The starting design is a 66-residue minibinder of four helices, modelled against a DUF4817 domain-containing protein from Araneoidea. Its first two helices lie along an acidic helical face of the target, while its last two cover a more hydrophobic patch rich in aromatic side chains. All structures and binding outcomes here are computed, and none has been measured by experiment.

Target sequence: MSVDETIDRNRRNRGVVRAAVRNVIKSVEAELAKELPDIEVLQDKLNILVERETDLQTLDETINGQIKLVELEREVEHELEYSDSIIRCKGKIRKFIDKHRCSNVDAAVITRQINNTKLPRIVLDKFGGDIKKFHEFWPSFEAAVHDNPSLTRVEKFNYLISLLIGDAARAISG

Starting binder sequence: SKEEVRLELLEESRGLSARDQRDFYRVIRQMDEADQRRLLELVRADPGTIKEVIQAAAPFFPELIQ

Folding the sequences together gives this model.
């Protein structure tokens, strides 16, 4: 079988799995919309989603290894869309089950809040740009930058990555 | 170009799981070209850098902690 025929077969197989995922997601949303959703039905659907997610991971790996580089970005972008849909659906199911079985547990994640007005420059000077030492760095970064409400999440991430991968070579060039 | 650097970064991730490739793409598409170029140099020197970047990004992208 040629490479093109194999890619076409794998794309068709993935299409069947993707259709099954869409159908399960629709059925989950329909169940959650009922006046009295059935936890056992939702648990069964969660198990199905997990199995389909595994099937997609295998197919995505195979297809990504077969296609040309110029096609890879669009392919990965489409794979992200399905992955995100599955993650959101699983989250809805787990949130419902947790609320039904344990009324004392809040679903909200409370981030530790540290008031910090100091500039990130001090943190940069001490860290030295070694990404492999991230966990040694994180508490200082969290205290100085992460909890800053004037920066968006993406801006905070971009700043962190510049600190971690901005080594002496870039600093010297400037 | 930025598009070329991003494609080269994706190529470096091709040997990883589809999940790692997706997580890495989510991260690199948010970076400017200068950072992408520096990351590419680091990844070529040590491919393990990809997973370290994903781990560092997790607090900023809830989708990465699935």

On the acidic face, binder R6, R22 and R26 form salt bridges with target E73, D60 and D84, respectively, and binder Y25 lies across the target helix running from E73 to L80. On the hydrophobic patch, binder F60 nestles among target residues that include W138, F141, F157 and L160. Each mutant is made from the best design so far, called the template, and compared with it. All mutations are in the binder.

## Mutant 1: R38Q and Q66L

Binder R38, in helix 3, sits near the like charge of target R170, while the terminal Q66 grazes target E53, S83 and I87. The predicted interaction with the target is essentially unaffected, so the template stays. Q38 rests against target I165 and A169, and L66 finds no lasting partner. Relieving the apparent repulsion seems to be worth little in this pairing.

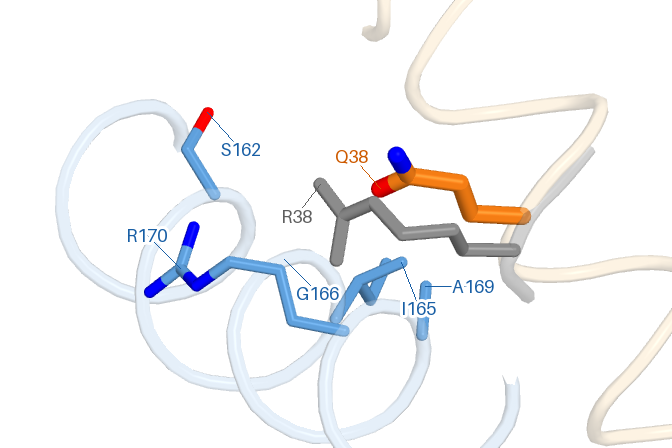
R38Q near target I165, A169 and R170, with the old side chain in gray, the new one in orange and target residues in blue. Dashes in these pictures mark polar contacts in a single prediction; the description keeps to bonds found in a majority of the models.

## Mutant 2: E52Q

Binder E52, in helix 4, leans on target I131 and K132. The mutant is predicted to engage the target about as strongly as the template does, and is set aside. Q52 only brushes target K126, F127 and G128, which suggests that neither the charge nor the original packing is essential.

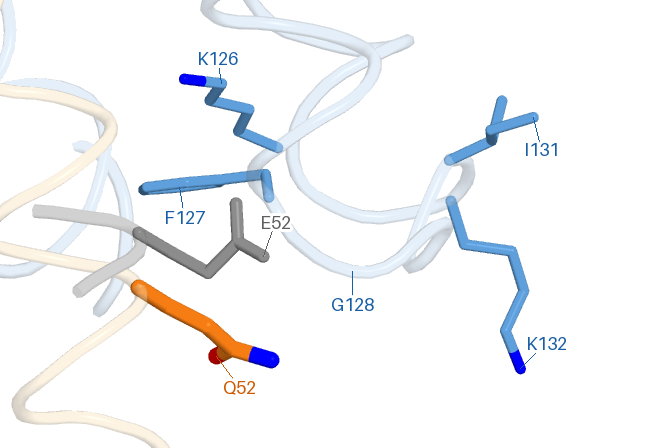
E52Q with target K126, F127, G128, I131 and K132.

## Mutant 3: D46P

Binder D46, in the loop before helix 4, forms a salt bridge with target K132. In predicted binding, the advantage goes to the template. The mutant cannot be placed reliably on the target. Proline both removes the charge and restricts the backbone, and either effect could be responsible.

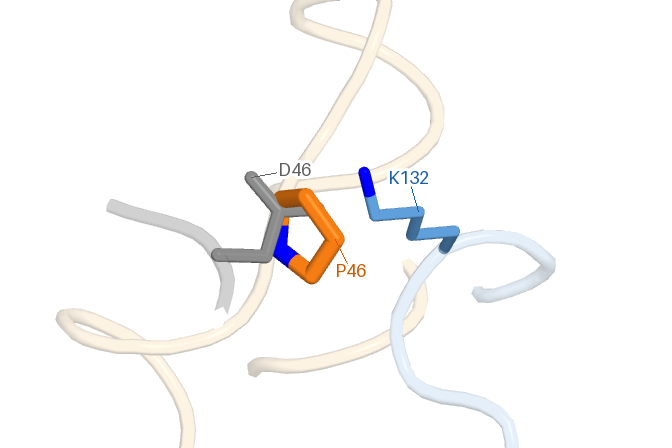
D46P near target K132, with the mutant laid onto the template's pose.

## Mutant 4: A56Y

Binder A56, in helix 4, touches target F134. The modelled interaction is little changed, and the template is retained. Y56 reaches target F134, H135, W138, L160 and L164 and hydrogen-bonds to the H135 backbone. There is evidently room for a ring, although the added contact brings no clear benefit.

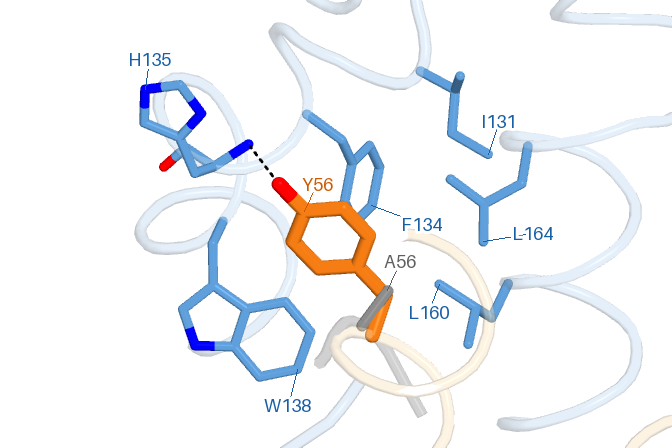
A56Y among target F134, H135, W138, L160 and L164.

## Mutant 5: E11D and P59G

Binder E11, in helix 1, rests on target L69, and P59, in helix 4, on target W138. The mutant is expected to bind about as well as the template, and is not kept. D11 still meets L69, but G59 hardly reaches W138. The pose shifts, bringing binder L10 and R14 against target L72 and binder F61 against target K156, which may offset the lost proline contact.

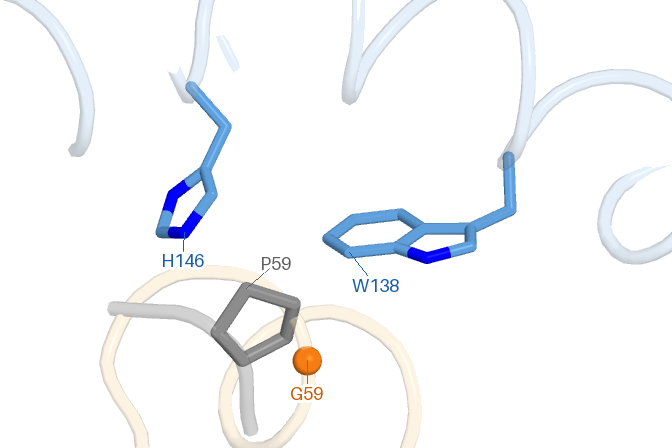
P59G beside target W138 and H146.

## Mutant 6: V53M

Binder V53, in helix 4, contacts target I131. Predicted binding is a tie, leaving the template in place. M53 reaches target I161 and L164 instead, and binder D35 also meets I161. One hydrophobic contact appears to have been traded for another of similar value.

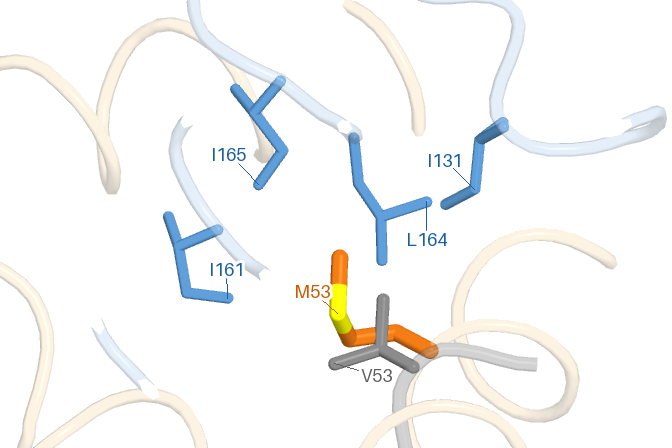
V53M with target I131, I161, L164 and I165.

## Mutant 7: R26E and M31E

Binder R26, in helix 2, lies on target L80 and pairs with target D84, while M31, in the following loop, covers target I161. The predicted interaction suffers greatly, and the pair is discarded. No dependable pose emerges. E26 would face a like charge and E31 would put a carboxylate against a hydrophobic surface, so either could do the damage.

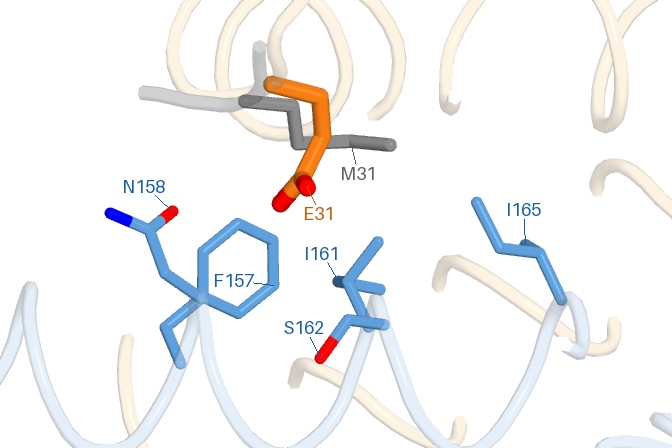
M31E near target F157, I161 and I165.

## Mutant 8: S17Y and Y25N

Binder S17, in the loop before helix 2, grazes target E61. Y25, within that helix, spans target E73, V76, E77 and L80 and hydrogen-bonds to E73. The mutant is predicted to engage the target far less strongly than the template does, and its placement is uncertain. Losing the broad ring at position 25 is a plausible cause, though the added bulk at 17 may contribute.

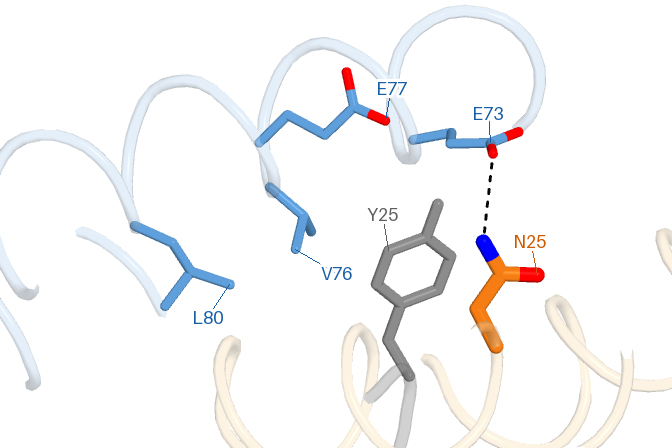
Y25N opposite target E73, V76, E77 and L80.

## Mutant 9: F61Y

Binder F61, in helix 4, sits against target F157. In predicted binding, the advantage goes to the mutant, which becomes the template. Y61 itself keeps no stable hold on the target, but binder R14, A56 and E63 gain contacts with target L72, L164 and R153, respectively. The benefit may come indirectly, from a small change in how the binder settles.

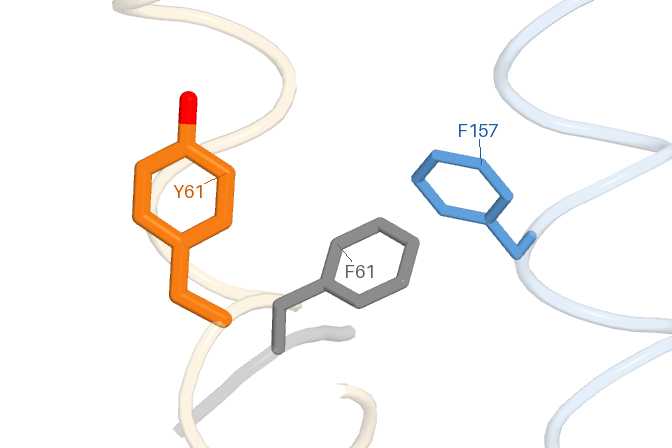
F61Y near target F157.

## Mutant 10: A18Q and M31W

Binder A18, at the start of helix 2, fits against target D60 and E61, with a hydrogen bond from its backbone to E61. Loop residue M31 touches target I161 and I165. The computed interaction suffers severely, and neither mutation is kept. The mutant has no convincing pose. Both side chains grow, so crowding is plausible at either site.

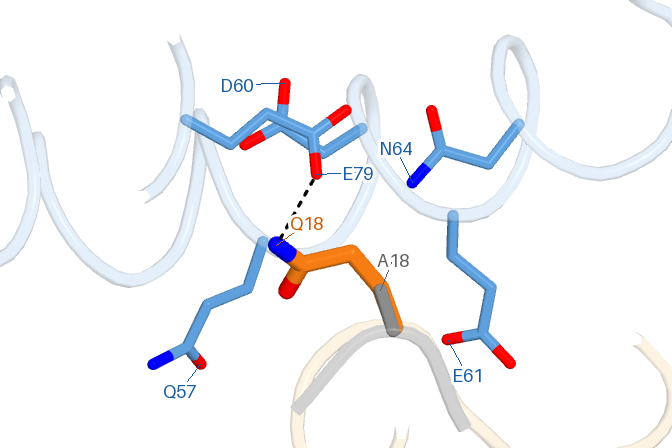
A18Q among target Q57, D60, E61 and N64.

## Mutant 11: A18N

Here binder A18, next to target D60 and E61, changes alone. The mutant is predicted to hold the target less strongly than the template does. N18 hydrogen-bonds to the backbone of target D60 and touches target E61 and N64. The new bond apparently does not repay the cost of fitting a larger, polar group where the helices approach closely.

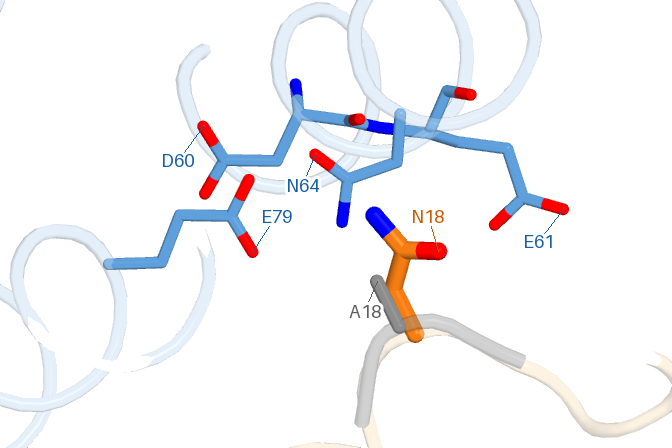
A18N with target D60, E61, N64 and E79.

## Mutant 12: R29M and E63W

Binder R29, in helix 2, skims target L80 and D84, and E63, in helix 4, leans on target R153. Mutant and template tie in predicted binding, so the template stays. M29 only brushes target E73. W63 spreads over target H146, R153 and K156, but binder F60 loses H146, so the tryptophan may partly be taking over its neighbor's surface.

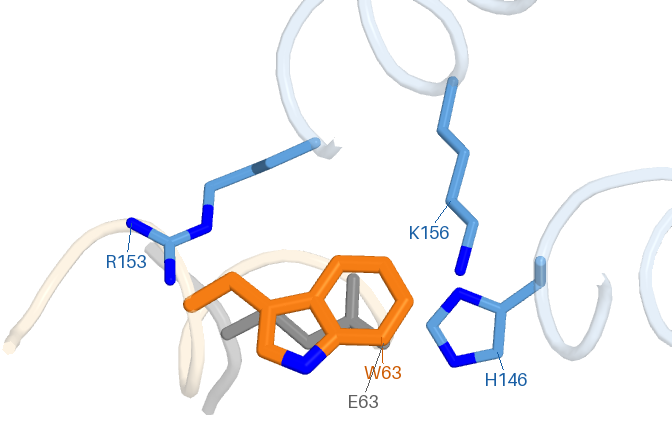
E63W beside target H146, R153 and K156.

## Mutant 13: P59D and E63D

In binder helix 4, P59 contacts target W138 and E63 contacts target R153. The predicted interaction suffers badly, and the pair is dropped. No reliable arrangement of the complex is found. An aspartate at 59 would put charge beside an aromatic ring, and the shorter acid at 63 might fit less well, but their effects cannot be separated.

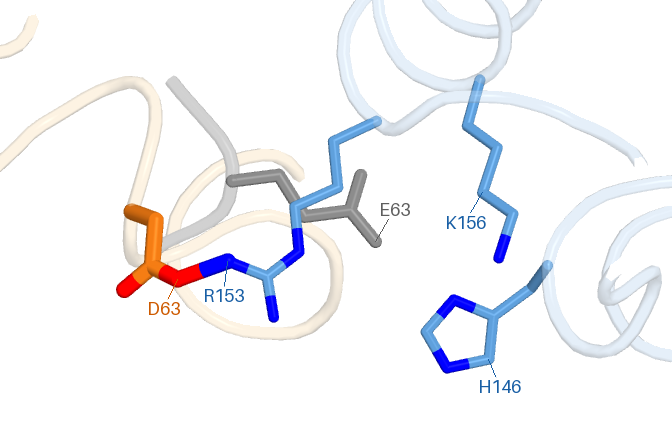
E63D near target H146, R153 and K156.

## Mutant 14: L42P and F60I

Binder L42, in helix 3, touches target I165, while F60, in helix 4, is surrounded by target F141, H146, K156, F157 and L160. The mutant is expected to bind less strongly than the template. Neither new residue maintains contact, and the salt bridge from binder D46 to target K132 disappears. Proline may distort helix 3, and isoleucine may be too short to replace the ring.

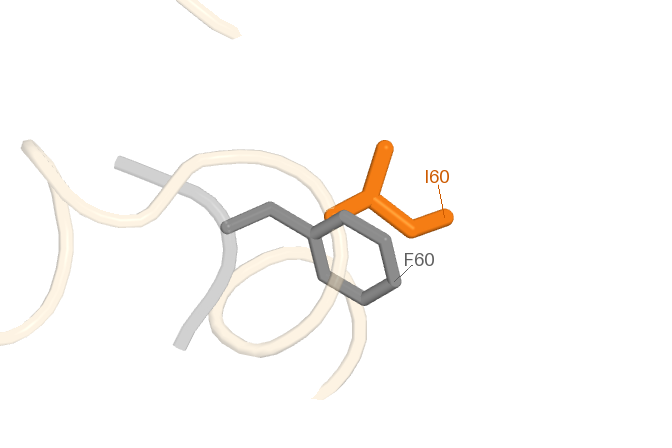
F60I with the old binder laid onto the new pose, where no target residue is close enough to be drawn.

## Mutant 15: R29K and E63H

Binder R29 lies just within reach of target L80 and D84, and binder E63 rests on target R153. The modelled interaction is largely unaffected, and the template stands. K29 grazes L80 and H63 keeps the R153 contact, while binder E52 leaves target K132. As with mutant 12, a negative charge at 63 appears dispensable.

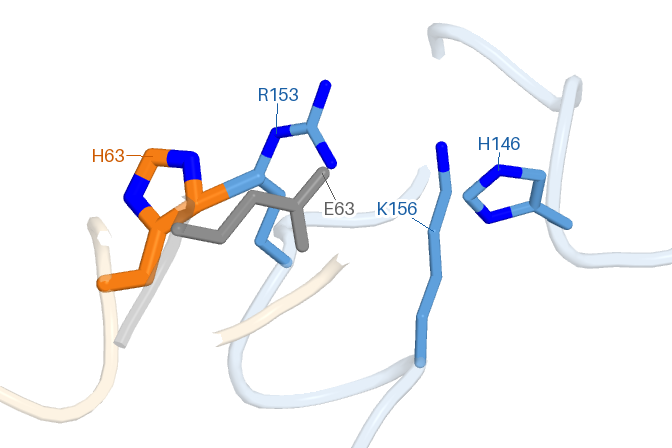
E63H with target H146, R153 and K156.

## Mutant 16: G15R and Q21F

Binder G15, in the first loop, has no regular partner, and Q21, in helix 2, only lightly meets target N64, L72 and V76. The mutant is predicted to engage the target far more strongly than the template does, and replaces it.

F21 now packs against all of those residues, while R15 stays free. Binder R6 and A18 gain packing with target E73 and Q57, respectively. Binder R22 trades its salt bridge to target D60 for a hydrogen bond to target S83. Covering the nonpolar L72 and V76 with a ring is the likeliest source of the gain, although neither mutation is tested alone.

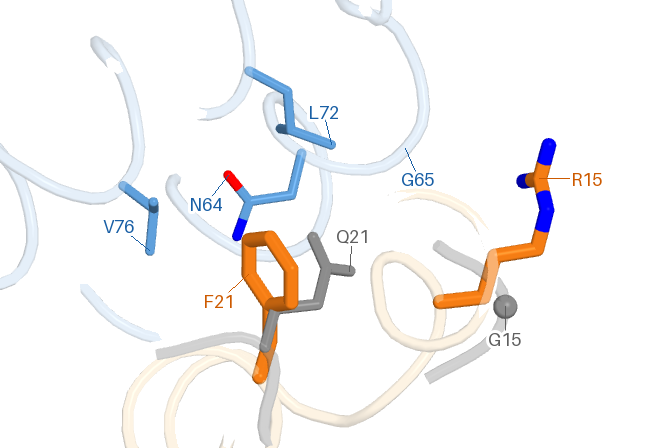
Q21F and G15R with target N64, G65, L72 and V76.

## Mutant 17: S17H and R22Y

Binder S17 brushes target E61, while R22, in helix 2, lies along target L80 and S83 and hydrogen-bonds to the latter. Predicted binding favors the mutant, which becomes the template. H17 remains marginal. Y22 keeps the packing, extends it to target D60 and hydrogen-bonds to that acid, while binder R26 takes over the bond to S83. Tyrosine may suit this mixed surface by offering both a ring and a hydroxyl, though H17 could share the credit.

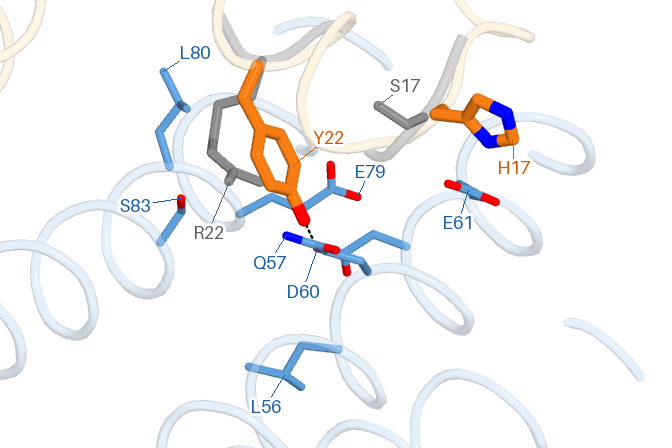
R22Y and S17H with target D60, E61, L80 and S83.

## Mutant 18: L10M

Binder L10, in helix 1, sits on target L72 and E73. The predicted interaction suffers greatly, so leucine stays. M10 keeps those contacts and adds target V76. Meanwhile binder Y22 moves toward target V76 and E79, and both it and binder R26 lose their hold on target S83. The local contacts do not explain so large a loss, but the longer side chain may unsettle the seating of helix 2.

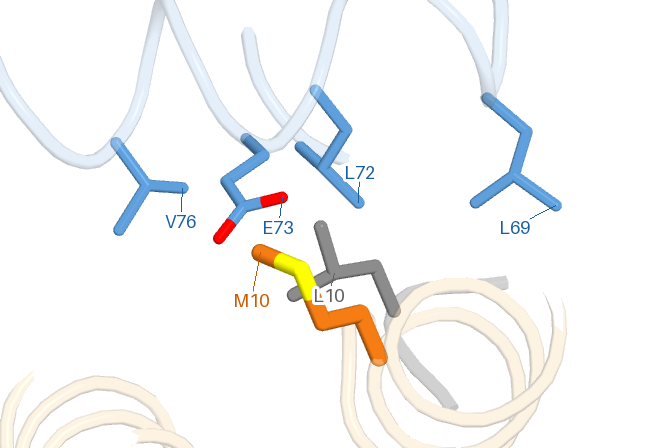
L10M among target L69, L72, E73 and V76.

## Mutant 19: L42M

Binder L42, in helix 3, rests on target I165. The comparison of predicted binding ends level, and the template is kept. M42 contacts target I131 instead, apparently an even exchange between nonpolar partners.

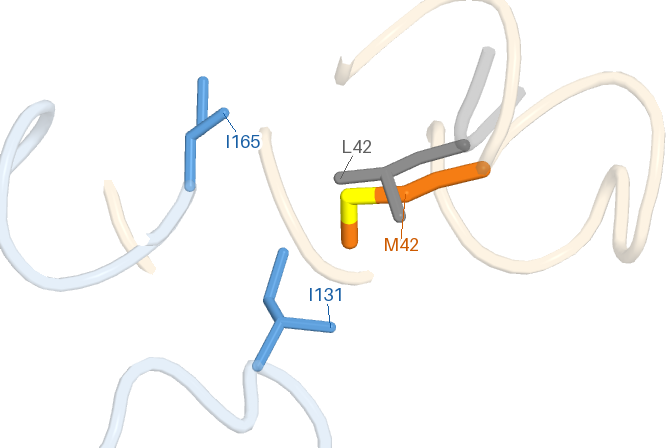
L42M with target I131 and I165.

## What the target wants from a binder

The best design is mutant 17, which carries G15R, S17H, Q21F, R22Y and F61Y. Its interface is modelled with confidence, and it is predicted to bind far better than the starting design.

Final binder sequence: SKEEVRLELLEESRRLHARDFYDFYRVIRQMDEADQRRLLELVRADPGTIKEVIQAAAPFYPELIQ

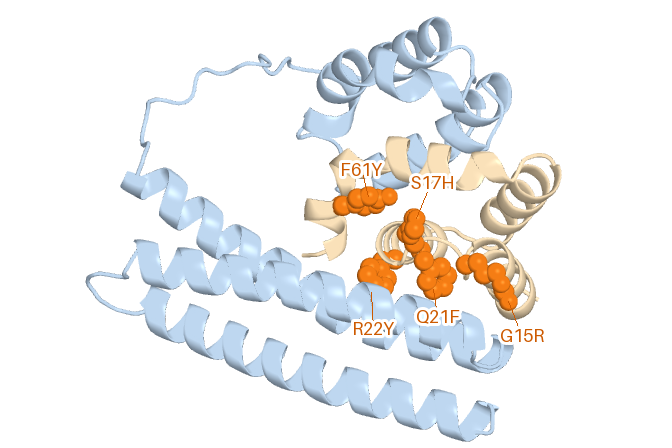
The final complex, with the target in pale blue, the binder in pale orange and side chains that differ from the start as orange spheres.

On the acidic face, the predictions favor aromatic side chains at binder positions 21, 22 and 25, covering target L72, V76 and L80, with tyrosines hydrogen-bonding to nearby acids. Binder R6 and R26 complement target E73 and D84, and binder R14 holds the target backbone. Single mutations support keeping a small alanine at 18 and leucine at 10.

On the hydrophobic patch, the favored binder keeps F60 in its pocket and nonpolar residues at 31 and 42, near target I165. Tyrosine is preferred to phenylalanine at 61, apparently for indirect reasons. Binder positions 29, 38, 52, 53, 56 and 63 each accept some change without predicted gain, so extra contacts alone are a poor guide.

The predictions argue against proline at binder position 46, larger amides at 18 and methionine at 10. With less certainty, because the mutations come in pairs, they also disfavor acids at 26, 31 and 59, tryptophan at 31, proline at 42, and loss of the ring at 25 or 60.